Client: My target is chloroplastic thioredoxin M3 from rice, Oryza sativa subsp. japonica, and I have a 69-residue minibinder for it.

Target sequence: CAYSPRGAKTITACSWNEYVICSDIPVLIEFWASWCGPCRMVHRIVDEIAQEYAGRIKCYKLDTDDYPQVATSYSIERIPTVLLFKDGEKTHSITGTLPKAVYVRAIEKSISDSEQ

Starting binder: GSEENLTEEEREEKERLRKAFAEFLKFFIKEFAEGMYKYGKSPKVREKIIRTYKENLKDFLRVANELLN

Predicted structure:
């Protein structure tokens, strides 16, 4: 298993199954790196979403310099990239730095689609 | 359907989006400058910062155009 990343919430291969794949609620994951200025803008958005959607989705951040293997396995070629997972399956991929409303729209669509 | 046939609610949502995109753009320049200041001394890292900024700005403008025309 991979080690804990420096200064970021730990997502490893062993933790990935538990926290992302086996989650009973949707998961949002931001892929980032410390040198990435646009990623810091998305950090704030992810923190706000985590608060607003507490209990309805889980939010994690993954440092691509510390865990490049996970980023590669999901074909993360540009950062920031936000992935949404539901029932162990990737449902959305949002690449780039965008206003909060764009991410919220994707979250609401993912939650709404499960009710159909 | 064209944007000219939007309901009042849809027009208000689009205007909120336009404002959000305009305000967000101001932060791109600030975050680029801060990243270059903190991490830009390394040539390899500087190249990553510049490439990432260009890619993110291009994606930002593409999405803004798709949503706002």
């Amino acid at each position: 298993c991979a080690y804990s990343p420096r200064g970021a919430k730990t997502i490893t291969a062993c933790s990935w199954n538990e926290y992302v794949i086996c989650s009973d609620i949707p998961v949002l994951i931001e892929f980032w790196a410390s040198w990435c200025g646009p990623c810091r803008m998305v950090h704030r958005i992810v923190d706000e979403i985590a608060q607003e959607y507490a209990g309805r989705i889980k939010c994690y951040k993954l440092d691509t310099d510390d865990y490049p293997q996970v980023a590669t396995s999901y074909s993360i070629e540009r950062i920031p990239t936000v992935l949404l997972f539901k029932d162990g399956e990737k449902t959305h991929s949002i690449t780039g730095t965008l206003p909060k409303a764009v991410y919220v729209r994707a979250i609401e669509k993912s939650i709404s689609d499960s009710e159909q | 359907g064209s944007e000219e046939n939007l309901t009042e609610e849809e027009r208000e949502e689009k205007e909120r989006l336009r404002k959000a995109f305009a305000e967000f753009l101001k932060f791109f320049i600030k975050e680029f400058a801060e990243g270059m200041y903190k991490y830009g001394k390394s040539p390899k890292v500087r190249e990553k910062i510049i490439r990432t900024y260009k890619e993110n700005l291009k994606d930002f403008l593409r999405v803004a155009n798709e949503l706002l025309n």

What does the site look like?

Consultant: The binder's two helices cover the target's stretch from Trp35 to Ile45, the loop around Arg78, and the segment from Thr95 to Arg105. These offer nonpolar patches, exposed backbone and several arginines. Every structure and outcome we discuss is computed rather than measured.

Client: So if I introduce Leu17Asp/Thr52Leu into the binder, does predicted binding go down?

Consultant: Yes, it drops, so the start remains the working design. Leu17, in the first helix, grazes the target's Ala101 and Arg105, while Thr52, in the second, rests against the target's Trp35. The variant cannot be placed reliably on the target, so its contacts are unknown, and neither change can be blamed alone.

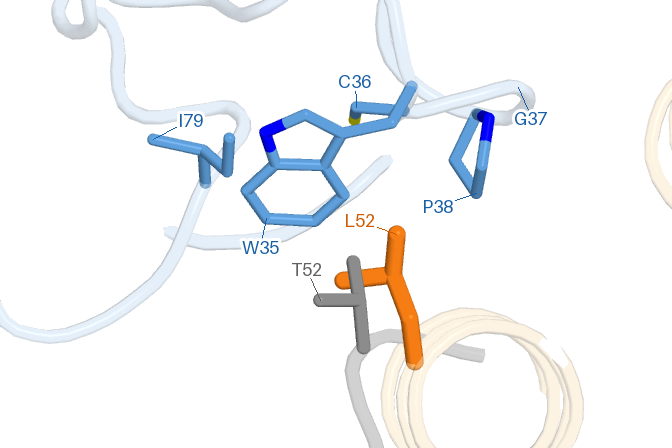
Thr52Leu near the target's Trp35 and Pro38, with the old side chain gray, the new one orange and target residues blue. In every panel, a dashed line is a polar contact in that particular model; the text goes by what most predictions agree on, which may be fewer bonds.

Client: Is the Lys48Arg/Ala64Lys variant expected to be a poorer binder than the working design?

Consultant: No, a roughly equivalent one, and it is not kept. Both positions are in the second helix. Arg48 lies against the target's Trp35 as lysine does, and position 64 has no lasting contact either way. The binder's Ile49 loses touch with Trp35.

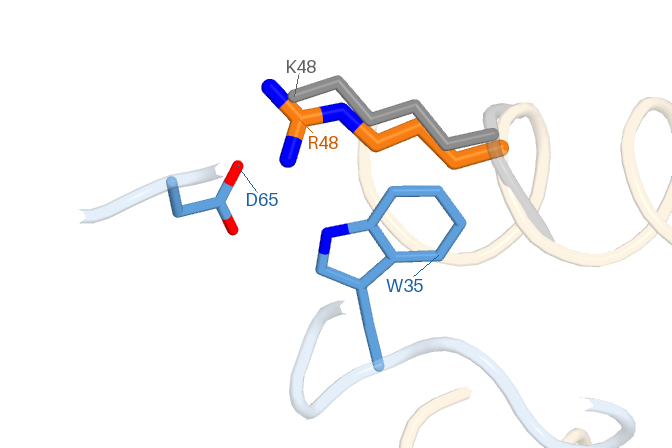
Lys48Arg with the target's Trp35 and Asp65.

Client: Which better describes Phe28Tyr: a stronger predicted binder, or a weaker one?

Consultant: Neither; it comes out about level, so Phe28 stays. This first-helix ring touches the target's Pro38 and Thr97. Tyrosine keeps the Thr97 contact and adds a hydrogen bond to its backbone, but leaves Pro38. The gain and loss may cancel.

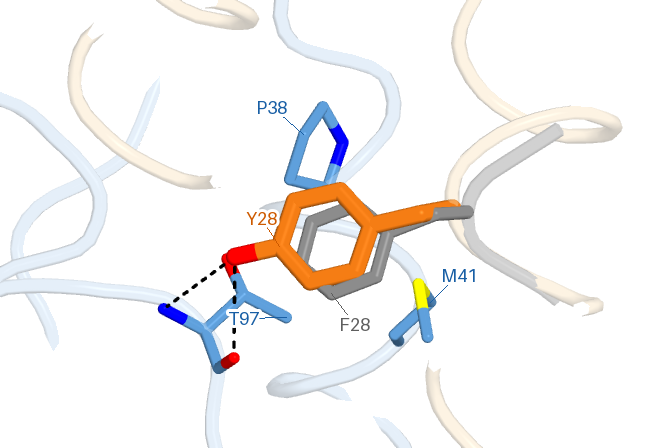
Phe28Tyr beside the target's Pro38, Met41 and Thr97.

Client: If I introduce Phe21Leu, does modelled binding go down?

Consultant: No, it goes up, and Leu21 enters the working design. Phe21, in the first helix, leans on the target's Pro99, whereas the smaller leucine makes no consistent contact. The contacts don't explain this improvement.

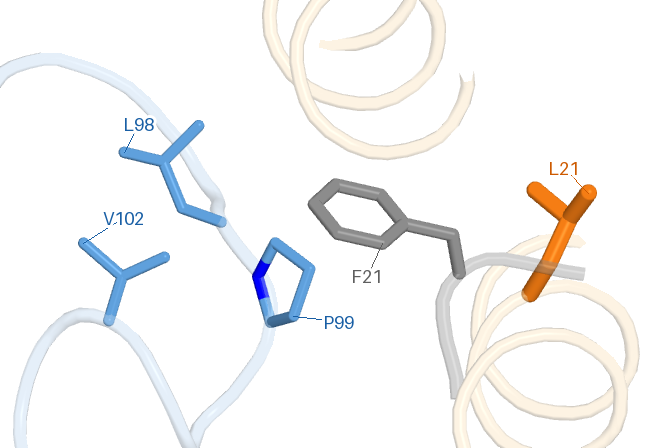
Phe21Leu near the target's Leu98, Pro99 and Val102.

Client: With Leu21 in place, is Phe24His a poorer binder?

Consultant: Yes, it is predicted to be poorer, so Phe24 stays. Either ring at this first-helix position meets the target's Met41 and Thr97. Elsewhere, the binder's Leu21 and Asn56 gain contact with the target's Pro99 and Gly96, respectively. Histidine makes no hydrogen bond to the target here, so it may pay for burying polar atoms without compensation.

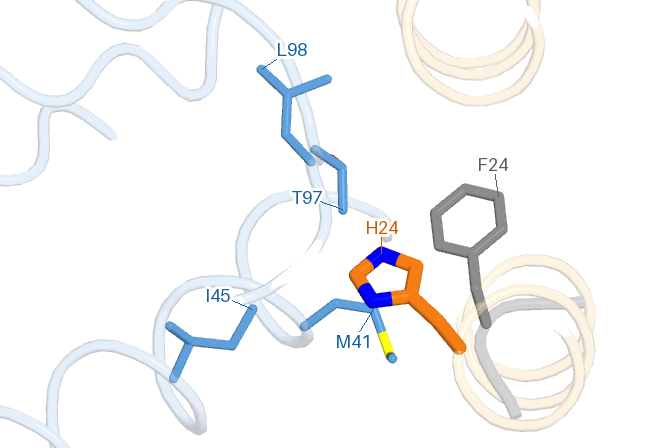
Phe24His among the target's Met41, Ile45, Thr97 and Leu98.

Client: Is Asn56Met better described as stronger or weaker?

Consultant: Far weaker in the prediction, and it is set aside. From the second helix, Asn56 nestles against the target's Pro38 and Thr97, hydrogen bonding to the backbone of Ile79 and Thr97 and to the Thr97 side chain. The variant has no dependable bound arrangement, plausibly because methionine is longer and lacks the amide that makes those bonds.

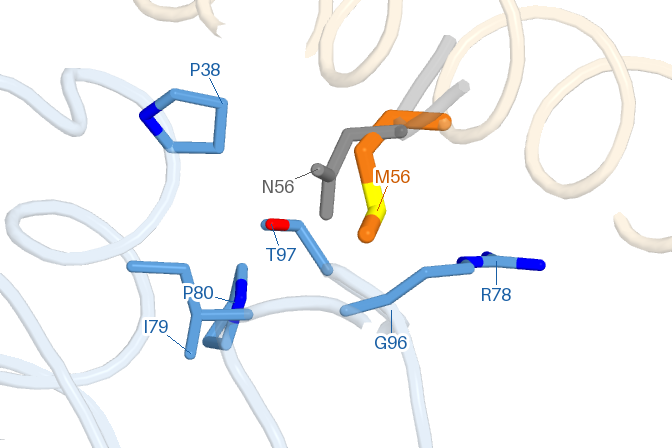
Asn56Met with the target's Pro38, Ile79 and Thr97.

Client: Does predicted binding go down with Phe60Met?

Consultant: Yes, it drops, so Phe60 stays. Its ring, on the second helix, covers the target's Thr97, Leu98 and Pro99, while methionine only brushes Thr97. A broad, rigid side chain seems to suit this loop better than a slim, flexible one.

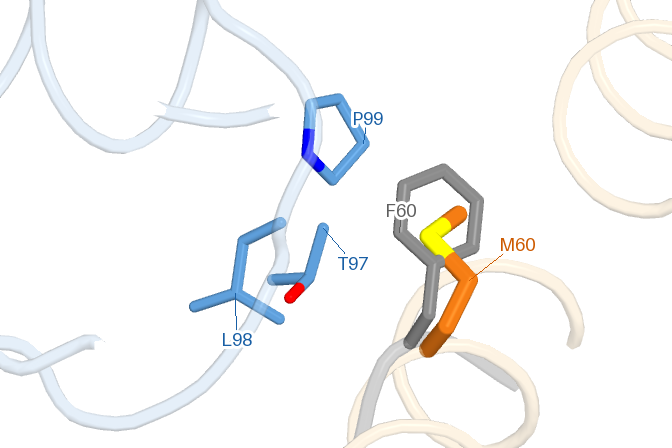
Phe60Met beside the target's Thr97, Leu98 and Pro99.

Client: Is the Phe24Val/Glu55Leu variant a poorer binder than the working design?

Consultant: Yes, a poorer one as modelled, and neither change is kept. Val24 still reaches the target's Met41 but no longer Thr97. In the second helix, Leu55 stays against the target's Arg78 but cannot form glutamate's salt bridge with it. Either loss could matter, and this trial doesn't separate them.

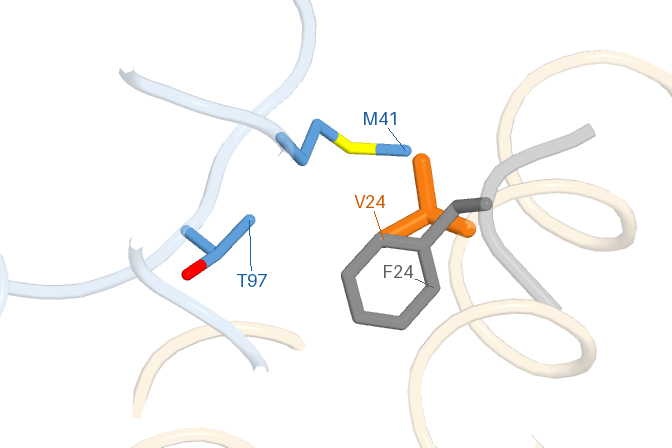
Phe24Val with the target's Met41 and Thr97.

Client: Which describes Gly35Asp in the binder: stronger or weaker?

Consultant: A stronger predicted binder, so Asp35 joins Leu21 in the working design. Glycine at this first-helix position has no stable contact. Aspartate forms a salt bridge with the target's Arg40 and a hydrogen bond to its Gly37 backbone, both natural roles for a carboxylate and likely sources of the gain. The binder's Tyr53 also bonds to that backbone as its Glu31 loses contact there, and Asn56 picks up the target's Gly96.

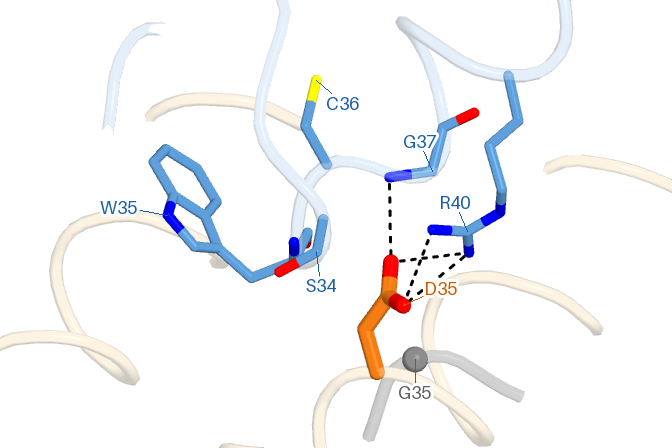
Gly35Asp near the target's Trp35, Gly37 and Arg40.

Client: If I now introduce Leu21Phe/Phe24His, does binding go down?

Consultant: Yes, it is predicted to drop, and the pair is left out. Phe21 regains the target's Pro99. His24 keeps the target's Met41 and Thr97, adds Leu98, and hydrogen bonds to both backbone and side chain of Thr97. However, the binder's Asn56 loses its bond to that side chain and its close fit against Gly96 and Thr97, which may outweigh the additions.

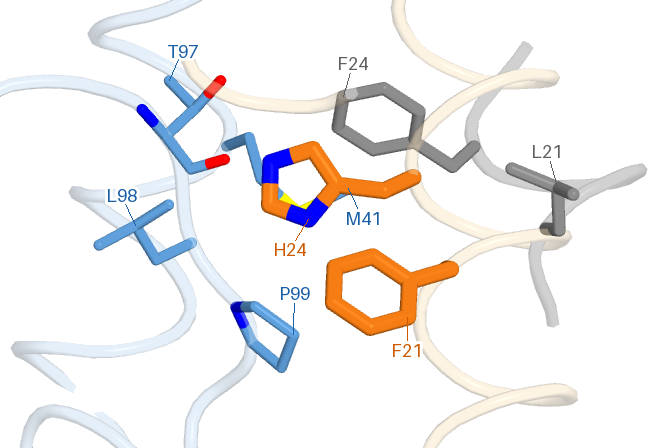
Leu21Phe/Phe24His with the target's Met41, Thr97, Leu98 and Pro99.

Client: Is Leu21Phe/Thr52Ile a poorer binder than the working design?

Consultant: No, it is computed to be a better one, and both changes carry forward. Unlike leucine, Phe21 sits against the target's Pro99 and Val102. Ile52 keeps threonine's contact with the target's Pro38 but gives up Trp35. The binder's Phe24 also spreads onto the target's Ile45, Leu98 and Pro99.

There are losses too: the binder's Phe27 and Phe28 leave the target's Arg40 and Pro38, respectively, and Asp35 loses its backbone bond. A better overall nonpolar fit may explain the result, but neither change earns the credit alone, especially since leucine beats phenylalanine at 21 in the starting design.

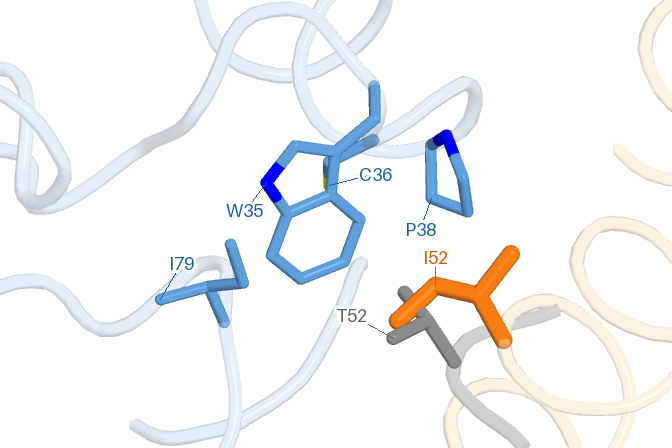
Thr52Ile beside the target's Trp35, Pro38 and Ile79.

Client: Would you call Val63Tyr stronger or weaker?

Consultant: Much weaker, by prediction, so Val63 stays. Late in the second helix, valine fits against the target's Leu98 and Val102. Tyrosine keeps Leu98 but trades Val102 for Ile94, suggesting that the large ring cannot use the space valine fills.

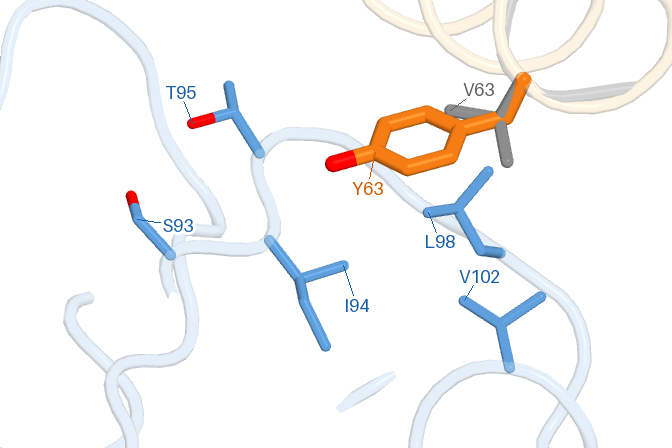
Val63Tyr near the target's Ile94, Leu98 and Val102.

Client: If I introduce Asp35Gln/Asp59Leu, does expected binding go down?

Consultant: Yes, it drops sharply, and both aspartates stay. Gln35 merely skims the target's Arg40, with no salt bridge. Asp59, in the second helix, pairs with the target's Arg78 and touches Thr95 and Gly96; leucine only rests against Arg78 and Gly96. The binder's Asn56 also loses its bond to the target's Ile79 backbone. Removing two charge pairs probably hurts, though their shares are unknown.

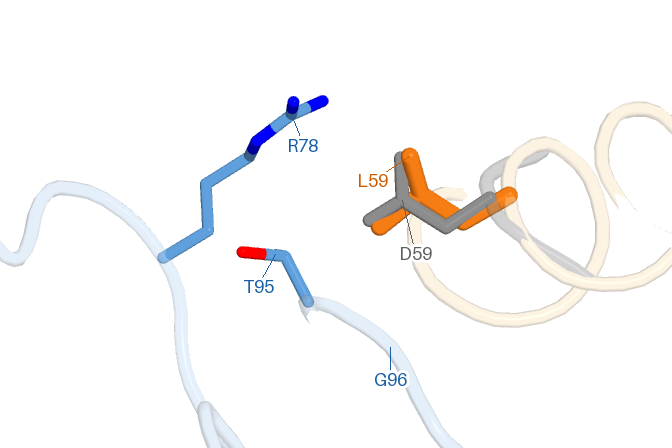
Asp59Leu with the target's Arg78, Thr95 and Gly96.

Client: Is the Phe21Tyr variant a poorer binder?

Consultant: Yes, far poorer as modelled, so Phe21 stays. Both rings contact the target's Pro99 and Val102, so the contacts leave the drop unexplained. One possibility is that the added hydroxyl is poorly accommodated in these nonpolar surroundings.

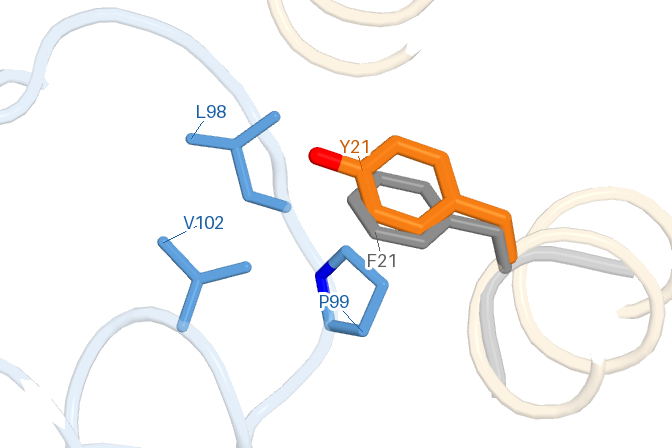
Phe21Tyr beside the target's Leu98, Pro99 and Val102.

Client: Which better describes Ala20Val: stronger or weaker?

Consultant: A weaker predicted binder, so Ala20 stays. In this working design, the first-helix alanine only just reaches the target's Pro99, and valine makes fuller contact. More contact need not help: the branched side chain may crowd the interface or suit the helix less well.

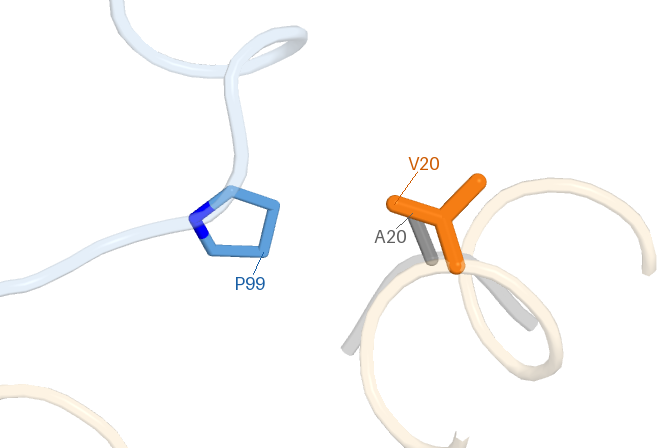
Ala20Val next to the target's Pro99.

Client: If I introduce Phe24His/Lys48Arg, does predicted binding go down?

Consultant: No, it goes up, and both changes are kept. His24 gives up the target's Ile45, retains Met41, Thr97, Leu98 and Pro99, and hydrogen bonds to the Thr97 side chain and the backbone of Thr97 and Leu98. Arg48 lies against the target's Trp35, which Lys48 no longer holds in this background. The binder's Asn56 loses its bond to the Thr97 side chain, and Phe60 leaves Pro99.

Histidine has more hydrogen bonds to the target here than in its earlier trials, which may repay its burial. Arginine may contribute too, and this trial isolates neither.

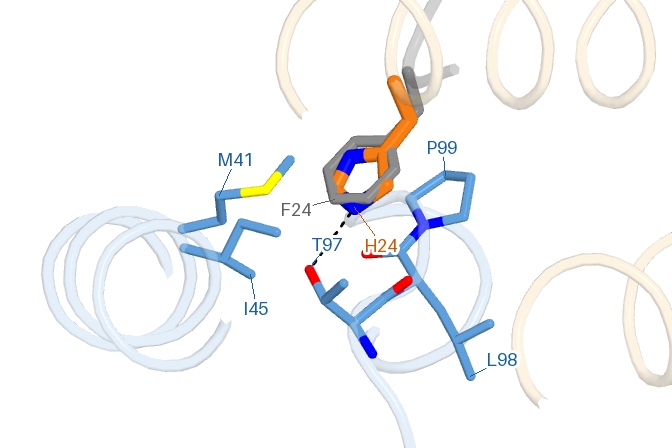
Phe24His among the target's Met41, Thr97, Leu98 and Pro99.

Client: Which design ranks highest overall?

Consultant: The one from that trial, predicted to bind far better than the start, with a confidently modelled interface. It differs from the start by Phe24His/Gly35Asp/Lys48Arg/Thr52Ile, with position 21 back at phenylalanine.

Its sequence: GSEENLTEEEREEKERLRKAFAEHLKFFIKEFAEDMYKYGKSPKVRERIIRIYKENLKDFLRVANELLN

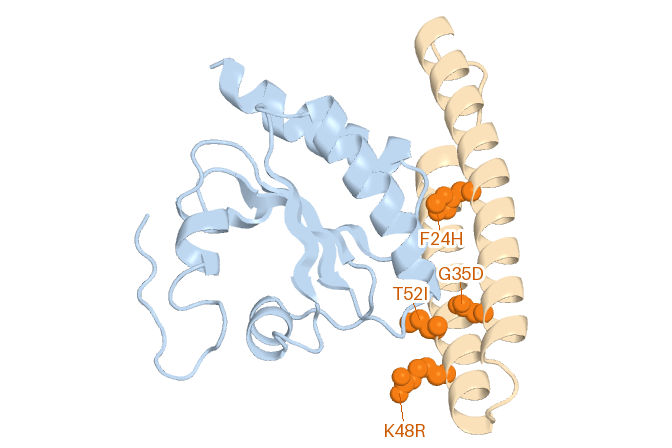
The whole final complex, with the target pale blue, the binder pale orange and side chains that differ from the start as orange spheres.

Client: So what does this target want from a binder?

Consultant: The predictions favor a polar anchor surrounded by closely fitted nonpolar contacts. The anchor is the binder's Asn56, bonding to the target's backbone at Ile79 and Thr97. Along the target's Thr97 to Pro99 loop, they favor aromatic rings at binder positions 28 and 60, compact valine at 63 and small alanine at 20. Position 21 takes phenylalanine or leucine, depending on context. Position 24 suits a ring, with histidine coming out ahead only where it bonds to both Thr97 and Leu98, alongside the binder's Arg48 and Ile52. Those two together cover the target's Trp35 and Pro38.

They also favor acidic side chains facing the target's arginines: the binder's Asp35 for Arg40 and Asp59 for Arg78. The binder's Glu31 pairs with Arg40 and Arg44, and its Glu13 with Arg105, though no trial varies them.

The largest predicted penalties come with methionine at 56, tyrosine at 21 or 63, and removing both aspartates together, so those are the changes to avoid first.